Biochemist: Which surface of the target, a glutaredoxin domain-containing protein from Amphibacillus, does this nanobody cover?

The target sequence: MSDEVITVYTSDDCIESQQMIRYLDELGIVYIEKSVSEDRRNLKQLQAKNIYSTPALIYGDKIVLGFLKDKIDRLIKKA

The starting nanobody, our first lead: QVQLQESGGGLVQAGGSLTLSCAVSGLTFSSYNFGWFRQAPGKEREFVAAIRRLLGTTYYTDSVKGRFTISRDNAKNTVFLQMNSLKPEDTAVYYCAAAREFVSLLPYLEELYDYWGQGTQVTVSS

The two are predicted to dock like this:
Amino acid sequence: MSDEVITVYTSDDCIESQQMIRYLDELGIVYIEKSVSEDRRNLKQLQAKNIYSTPALIYGDKIVLGFLKDKIDRLIKKA
Amino acid sequence: QVQLQESGGGLVQAGGSLTLSCAVSGLTFSSYNFGWFRQAPGKEREFVAAIRRLLGTTYYTDSVKGRFTISRDNAKNTVFLQMNSLKPEDTAVYYCAAAREFVSLLPYLEELYDYWGQGTQVTVSS
Repeated sequence: MSDEVITVYTSDDCIESQQMIRYLDELGIVYIEKSVSEDRRNLKQLQAKNIYSTPALIYGDKIVLGFLKDKIDRLIKKA
Repeated sequence: QVQLQESGGGLVQAGGSLTLSCAVSGLTFSSYNFGWFRQAPGKEREFVAAIRRLLGTTYYTDSVKGRFTISRDNAKNTVFLQMNSLKPEDTAVYYCAAAREFVSLLPYLEELYDYWGQGTQVTVSS
């Protein structure tokens, strides 16, 4: 089955989305990036979870909304 | 209908240079990540380079790093592969590929690419 993989929903021209991606790349972890600007299905996936902002980082049942370094760090340490 | 059309291949002597182009139509070019792969006779297709939609980050297999450069021109809907210091070992059919999603650290996984071109032959003579 797909193991839990970090998924990050992003918007084009969103500075905070770019900051999150840069940080995750710096940490050297595997994640899937899904743009809500380029694919309506990704937006629908977020709305189904009652999420209306990007960036949104999802890992299993854990969610980080916005570029919040401390929350990301805690989530990655448990991964 | 999505089309990726490679061009620029040909015969070149070792040490020479070639620029491959991949003209893309039928999709929103700026929404995609692109990669170049190559397949030599009798071998499995292998990853060469990739360029990410977000941030424009580039990735290269070790054997071409420093010699090949991937780039994209959103105004022309074209992906390029500049190949310098060519070696006979670079002889292969080169394929352009497009992916809507990106998986960090794993741009080499062929199953992540949604669309593929037909390939262009590059032959490097010794």

Structural biologist: It covers a strand, its flanking loops and nearby helical surface, with several acidic side chains and some hydrophobic patches. Every structure and binding outcome here is computed rather than measured. Numbering runs sequentially along each chain, without an antibody scheme.

Biochemist: Does the binder change T28S weaken binding?

Structural biologist: No, predicted binding looks unaffected. In CDR1, threonine only grazes target E38, while serine hydrogen-bonds to it. That bond brings no evident advantage, so threonine stays.

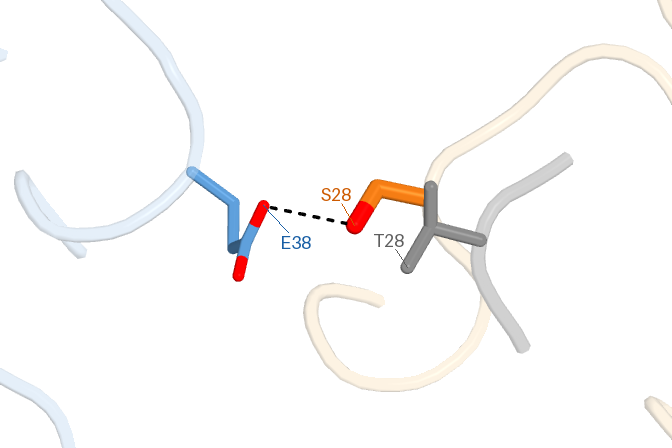
T28S beside target E38, with the old side chain gray, the new one orange and target residues blue. Dashes in these pictures mark polar contacts in a single prediction; the discussion ignores those that don't recur across predictions.

Biochemist: Can you tell me whether L54H+L105V damages the interface?

Structural biologist: Yes, predicted binding suffers badly. L54 in CDR2 rests against target I21 and E33, and L105 in CDR3 against target I29 and V30. The mutant cannot be placed reliably, so its contacts are unknown and neither change can be singled out.

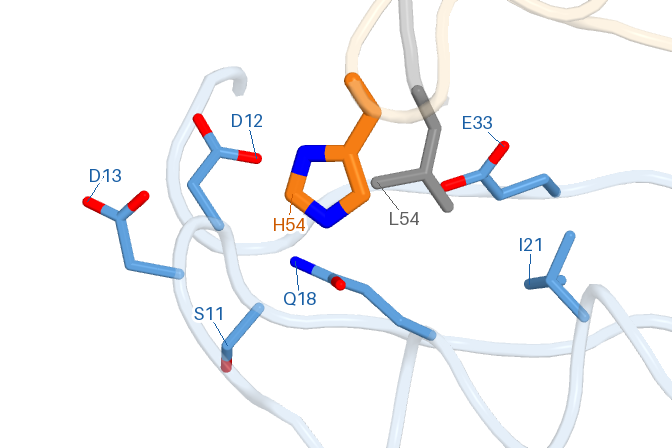
L54H near target Q18, I21 and E33.

Biochemist: In what direction, if any, would R53S+L105I move binding?

Structural biologist: Sharply downward in the prediction, with no dependable binding mode. R53 in CDR2 forms salt bridges with target D12 and E33, which serine cannot replace. That is a plausible cause, though isoleucine also reshapes position 105.

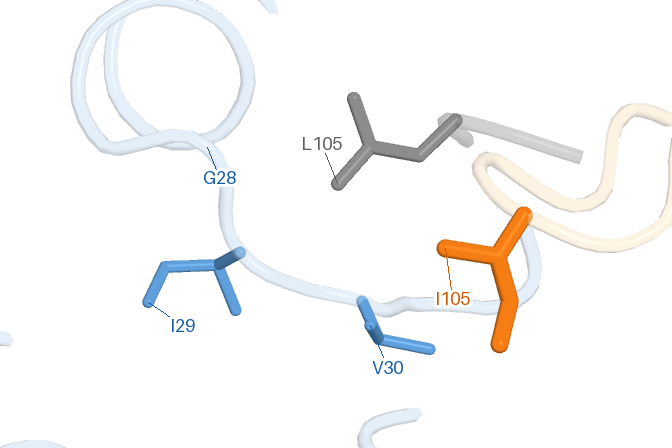
L105I beside target G28, I29 and V30.

Biochemist: True or false: S31I+L54H+L105V and the current lead bind about equally?

Structural biologist: False; the mutant is predicted to bind far worse. Isoleucine removes the CDR1 hydroxyl that hydrogen-bonds to target E38. But the other changes already leave the placement uncertain without it, so this says little about S31I.

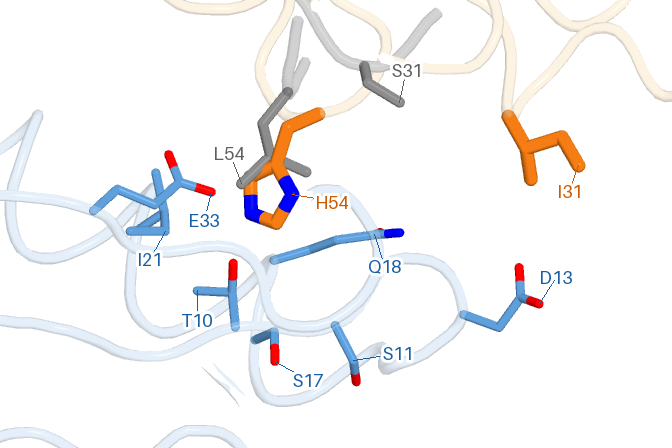
L54H and S31I, with target residues including Q18, I21 and E33.

Biochemist: Is R100K expected to enhance or reduce affinity?

Structural biologist: It is expected to do neither. Lysine at this CDR3 position still leans on target D39, but loses arginine's salt bridge to it, along with the closeness to positive target R41. Lost attraction and relieved repulsion may cancel. Arginine stays.

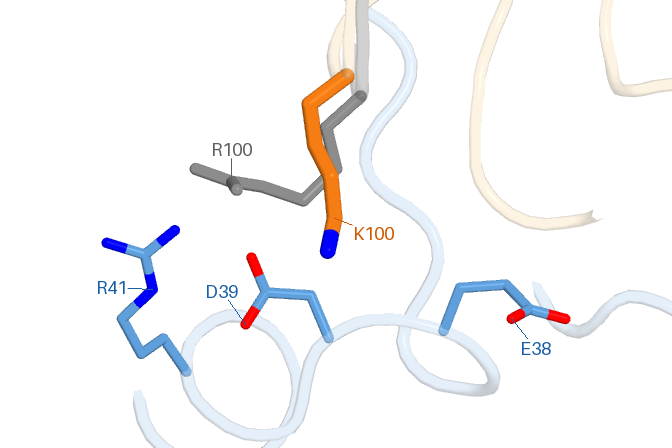
R100K near target E38, D39 and R41.

Biochemist: For R52N+E101N+S104L, which way does binding go?

Structural biologist: Steeply down in the model, with no trustworthy complex. R52 in CDR2 forms salt bridges with target D25 and E33. In CDR3, E101 lies against target K34, and S104 hydrogen-bonds to the backbone of target I29 and Y31. Removing those charges and the hydroxyl together probably dismantles much of this polar network.

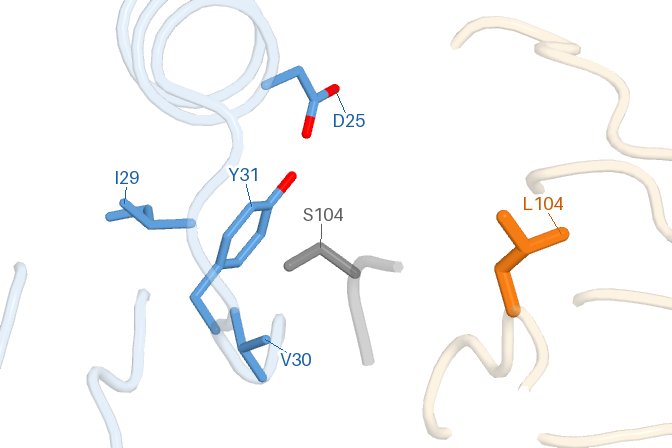
S104L laid onto the earlier design's pose, near target D25, I29, V30 and Y31.

Biochemist: Does L55W+L105S weaken binding?

Structural biologist: Yes, greatly, by prediction. L55 in CDR2 sits against target Q18 and R22. Tryptophan may crowd that spot, while serine at 105 offers target V30 little hydrophobic surface, but the modelled arrangement is too uncertain to tell.

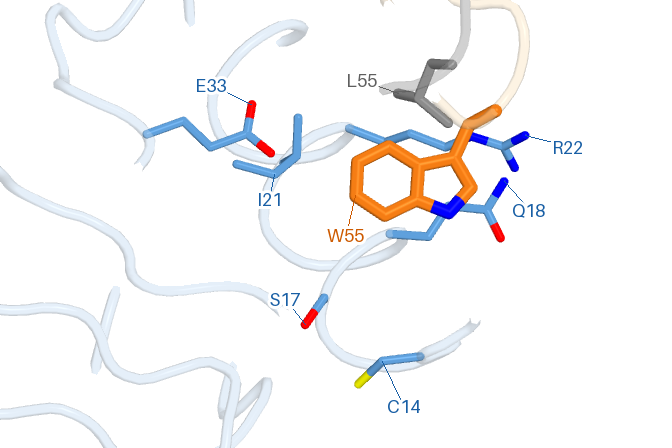
L55W near target Q18, I21 and R22.

Biochemist: Would T58I+P107Y damage the interface?

Structural biologist: No, it is predicted to benefit binding, and this mutant becomes the current lead. Neither position 58 in CDR2 nor 107 in CDR3 steadily touches the target, before or after. Binder V103 does gain contact with target I32, perhaps because the loop settles differently, but the contacts don't reveal which change is responsible.

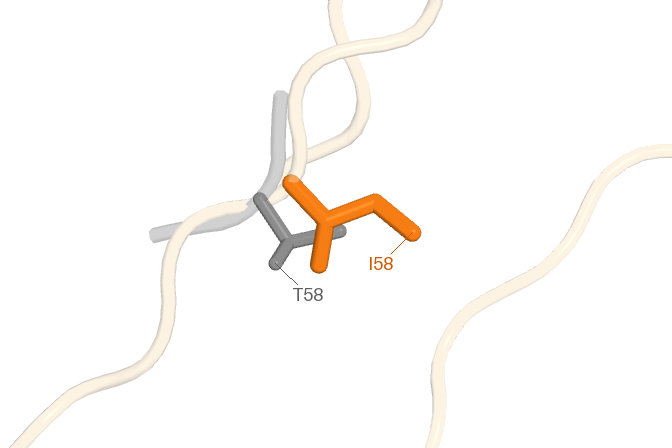
T58I, with no target residue close enough to be drawn.

Biochemist: Which way, if any, would L55T+V103F move binding?

Structural biologist: Far downward, as modelled, leaving no credible placement. In the current lead, L55 touches target Q18, I21 and R22, and V103 in CDR3 meets target I32. Threonine may be too short and polar, phenylalanine too bulky, or both.

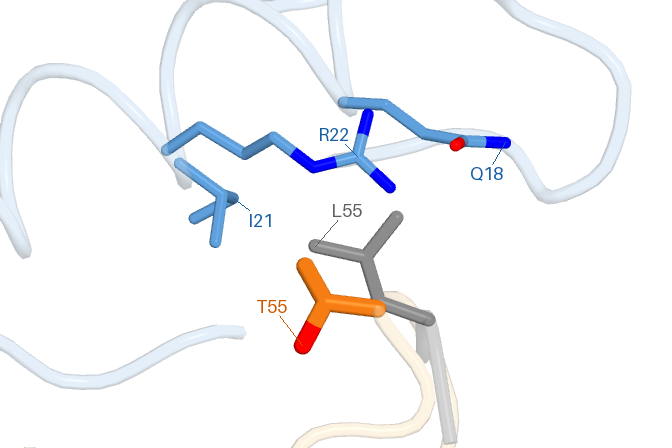
L55T beside target Q18, I21 and R22.

Biochemist: Suppose I claim that R52T+E101D binds about as well as the current lead.

Structural biologist: False; predicted binding is far worse, and the new contacts are unresolved. Threonine cannot reproduce R52's salt bridges with target D25 and E33. E101 now forms a salt bridge with target K34, and aspartate keeps its charge but may lack the reach.

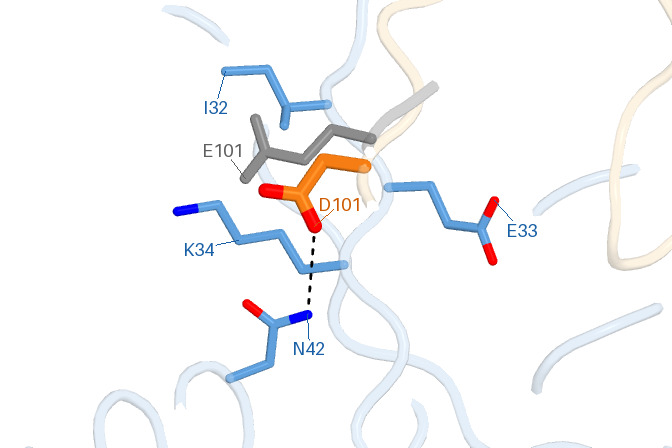
E101D near target I32, E33, K34 and N42.

Biochemist: Should R100S+V103I+L105K raise or lower affinity?

Structural biologist: It is expected to lower it greatly. Serine gives up the salt bridge to target D39, isoleucine adds bulk beside target I32, and lysine puts a charge where leucine meets target G28 and V30. Without a reliable structure, any of these could contribute.

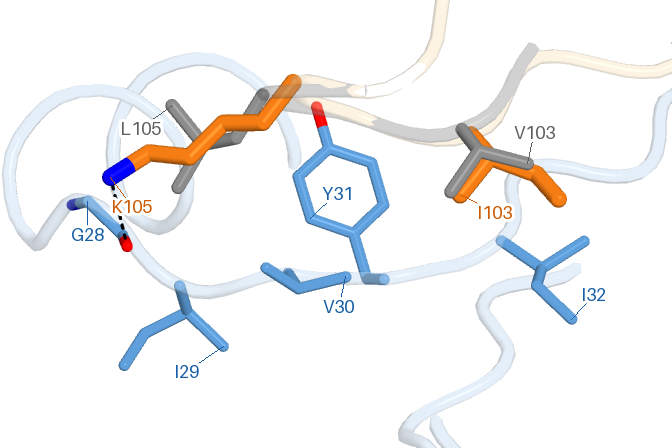
L105K and V103I along target G28 through I32.

Biochemist: For L54H alone, what is the direction of any change?

Structural biologist: Downward: predicted binding deteriorates. Leucine nestles against target T10, I21 and E33. Histidine touches target Q18 and E33, even hydrogen-bonding to the latter, but leaves T10 and I21. The new bond apparently doesn't repay the lost hydrophobic packing.

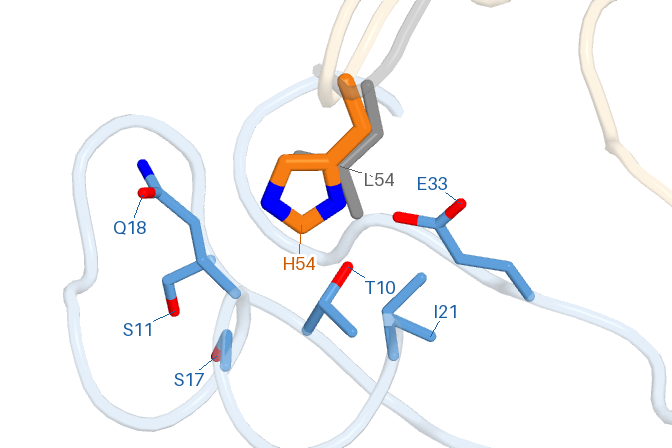
L54H among target T10, Q18, I21 and E33.

Biochemist: Does R52S+I58T+Y108G weaken binding?

Structural biologist: Yes, in the prediction it does. Serine loses R52's salt bridges to target D25 and E33 and its hydrogen bond to target Y31, and binder L54 slips off E33. That seems the likeliest cause. Position 58, reverted here, and 108 in CDR3 make no lasting contact either way, but could affect loop shape.

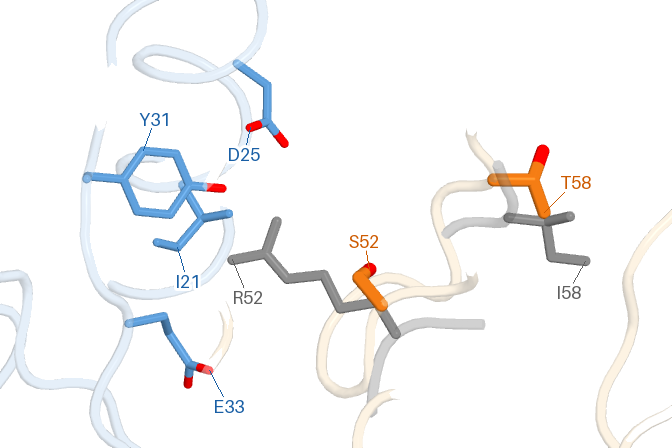
R52S and I58T, with target I21, D25, Y31 and E33.

Biochemist: Can you say whether L55G+L105G harms the interface?

Structural biologist: Yes, modelled binding suffers severely, and no clear complex emerges. Glycines strip away the side chains covering target Q18, I21 and R22 on one side and target G28 and V30 on the other. They may also loosen both loops.

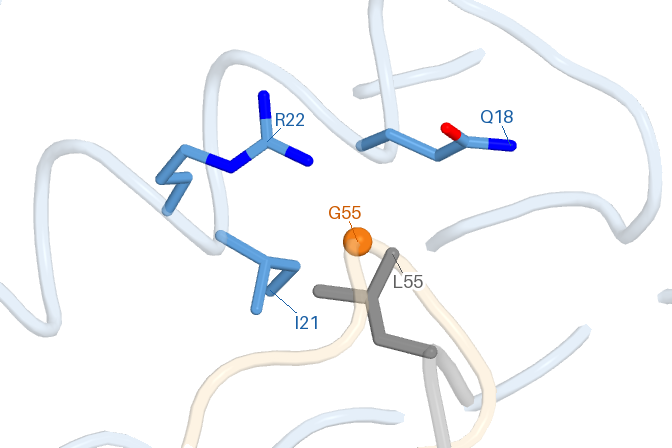
L55G beside target Q18, I21 and R22.

Biochemist: Where, if anywhere, would L105N move binding?

Structural biologist: Downward, by prediction. Asparagine hydrogen-bonds to the backbone of target G28 but gives up leucine's packing against G28 and V30. This patch appears to prefer a nonpolar partner.

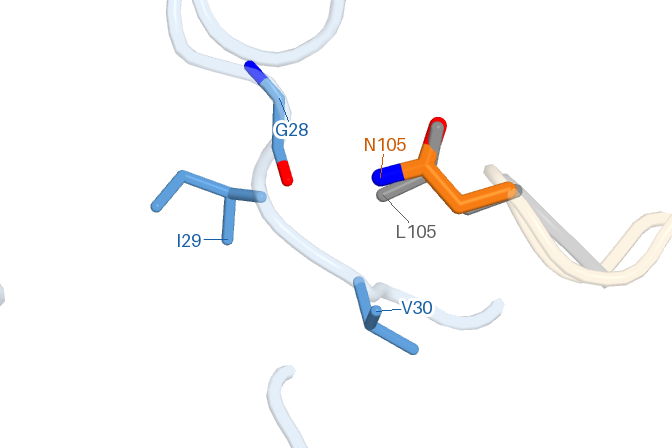
L105N beside target G28, I29 and V30.

Biochemist: True or false: L105V and the current lead bind about equally?

Structural biologist: False; it is predicted to bind better, and becomes the current lead. Valine keeps the contact with target V30 and drops the one with G28. A compact hydrophobic group may fit more comfortably, though the contacts alone don't explain the gain. This also casts suspicion on L54H in their earlier pairing, although the background differs.

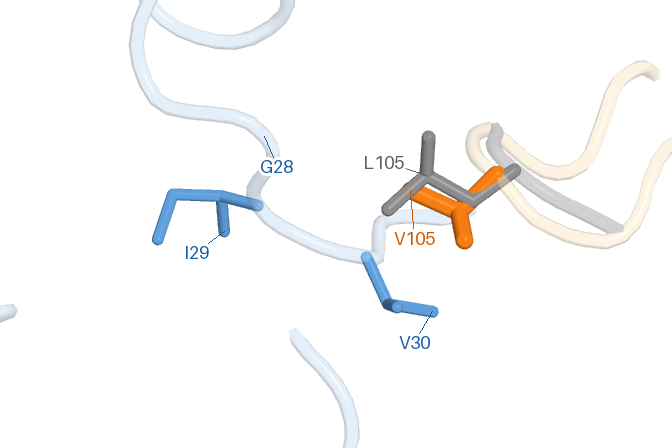
L105V beside target G28, I29 and V30.

Biochemist: Is L55G+V105G+E110A expected to enhance or reduce affinity?

Structural biologist: A large reduction is expected, with the binder's position left in doubt. The glycines remove side chains that meet target Q18, R22 and V30. E110 in CDR3 has no steady partner on the target, and the earlier glycine pair fares very poorly without E110A, so lost packing may suffice.

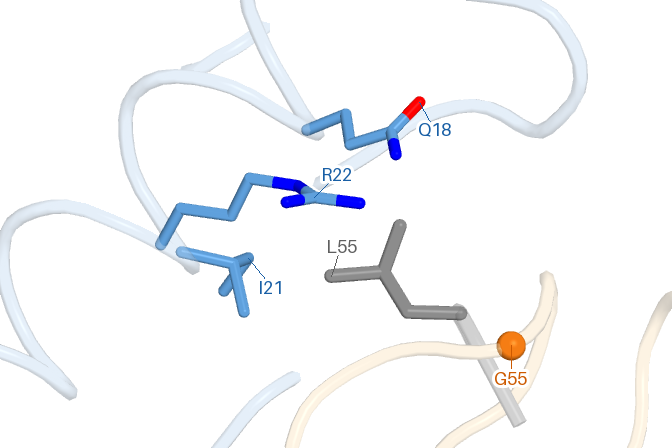
L55G near target Q18, I21 and R22.

Biochemist: For S31T+F102W+S104R, which way does binding shift?

Structural biologist: Far downward in the model, with no convincing fit. In CDR3, F102 and S104 pair backbone to backbone with target E33 and Y31. Larger side chains might disturb that close approach, and arginine lacks serine's hydroxyl. Threonine keeps a hydroxyl for target E38, but the effects cannot be separated.

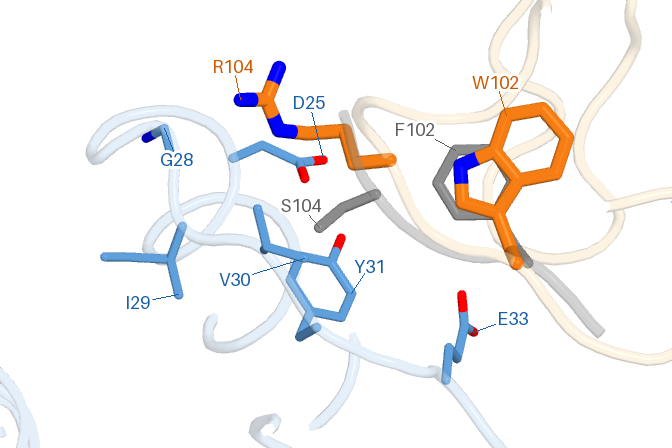
S104R and F102W, with target residues including I29, Y31 and E33.

Biochemist: Does S31I+G56D+E110P weaken binding?

Structural biologist: No, it strengthens predicted binding and becomes the current lead. Isoleucine trades serine's hydrogen bond to target E38 for packing across both E38 and D39. Positions 56 in CDR2 and 110 still lack steady target contacts, though proline might stiffen CDR3. Elsewhere, binder R53 gains a hydrogen bond to target S35, R100 settles against target R41, and L55 leaves target R22. No single change can take the credit.

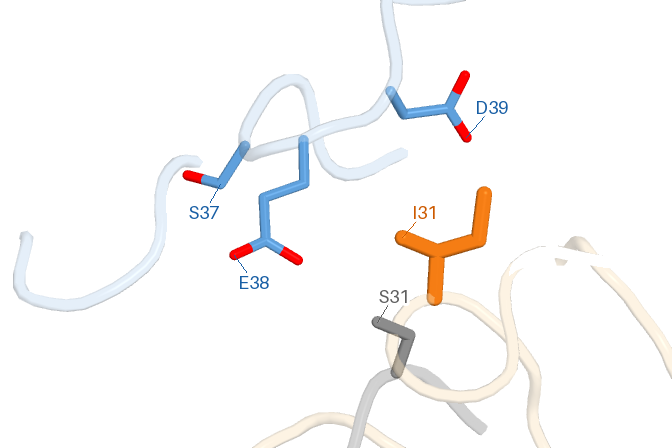
S31I beside target S37, E38 and D39.

Biochemist: Which design is best overall?

Structural biologist: The one carrying S31I+G56D+T58I+L105V+P107Y+E110P. It is predicted to bind far better than the start, with moderate confidence in its interface.

Its sequence: QVQLQESGGGLVQAGGSLTLSCAVSGLTFSIYNFGWFRQAPGKEREFVAAIRRLLDTIYYTDSVKGRFTISRDNAKNTVFLQMNSLKPEDTAVYYCAAAREFVSVLYYLPELYDYWGQGTQVTVSS

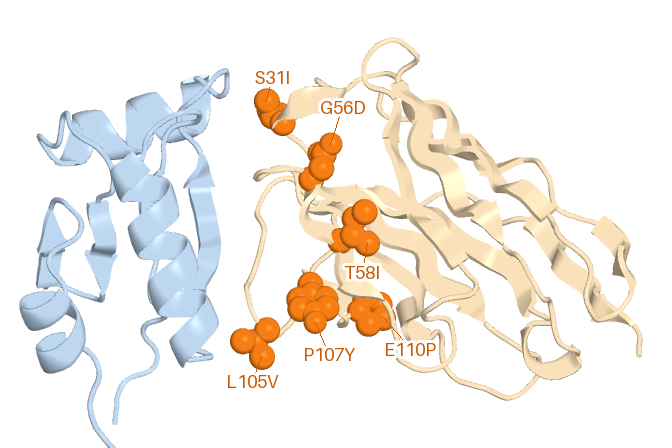
The whole final complex, with the target pale blue, the binder pale orange and side chains that differ from the start as orange spheres.

Biochemist: So what does this target want from a binder?

Structural biologist: The predictions favor complementary charges around a paired backbone. Binder R52 meets target D25 and E33, R53 meets target D12 and S35, and E101 meets target K34 and R41. Binder position 100, beside target D39, accepts arginine or lysine. Binder F102 and the small, hydroxyl-bearing S104 hold CDR3 along the target strand.

Around that core, they favor aliphatic side chains: leucine at 54 against target I21, and valine at 105 against target V30. Isoleucine at 31 and the changes without direct contacts are supported only in combination. The predictions argue against histidine at 54 and asparagine at 105, despite their new hydrogen bonds. Less directly, since the evidence comes from combined changes, they also discourage removing the CDR2 arginines, enlarging positions 102 to 104, or cutting 55 and 105 down to glycine.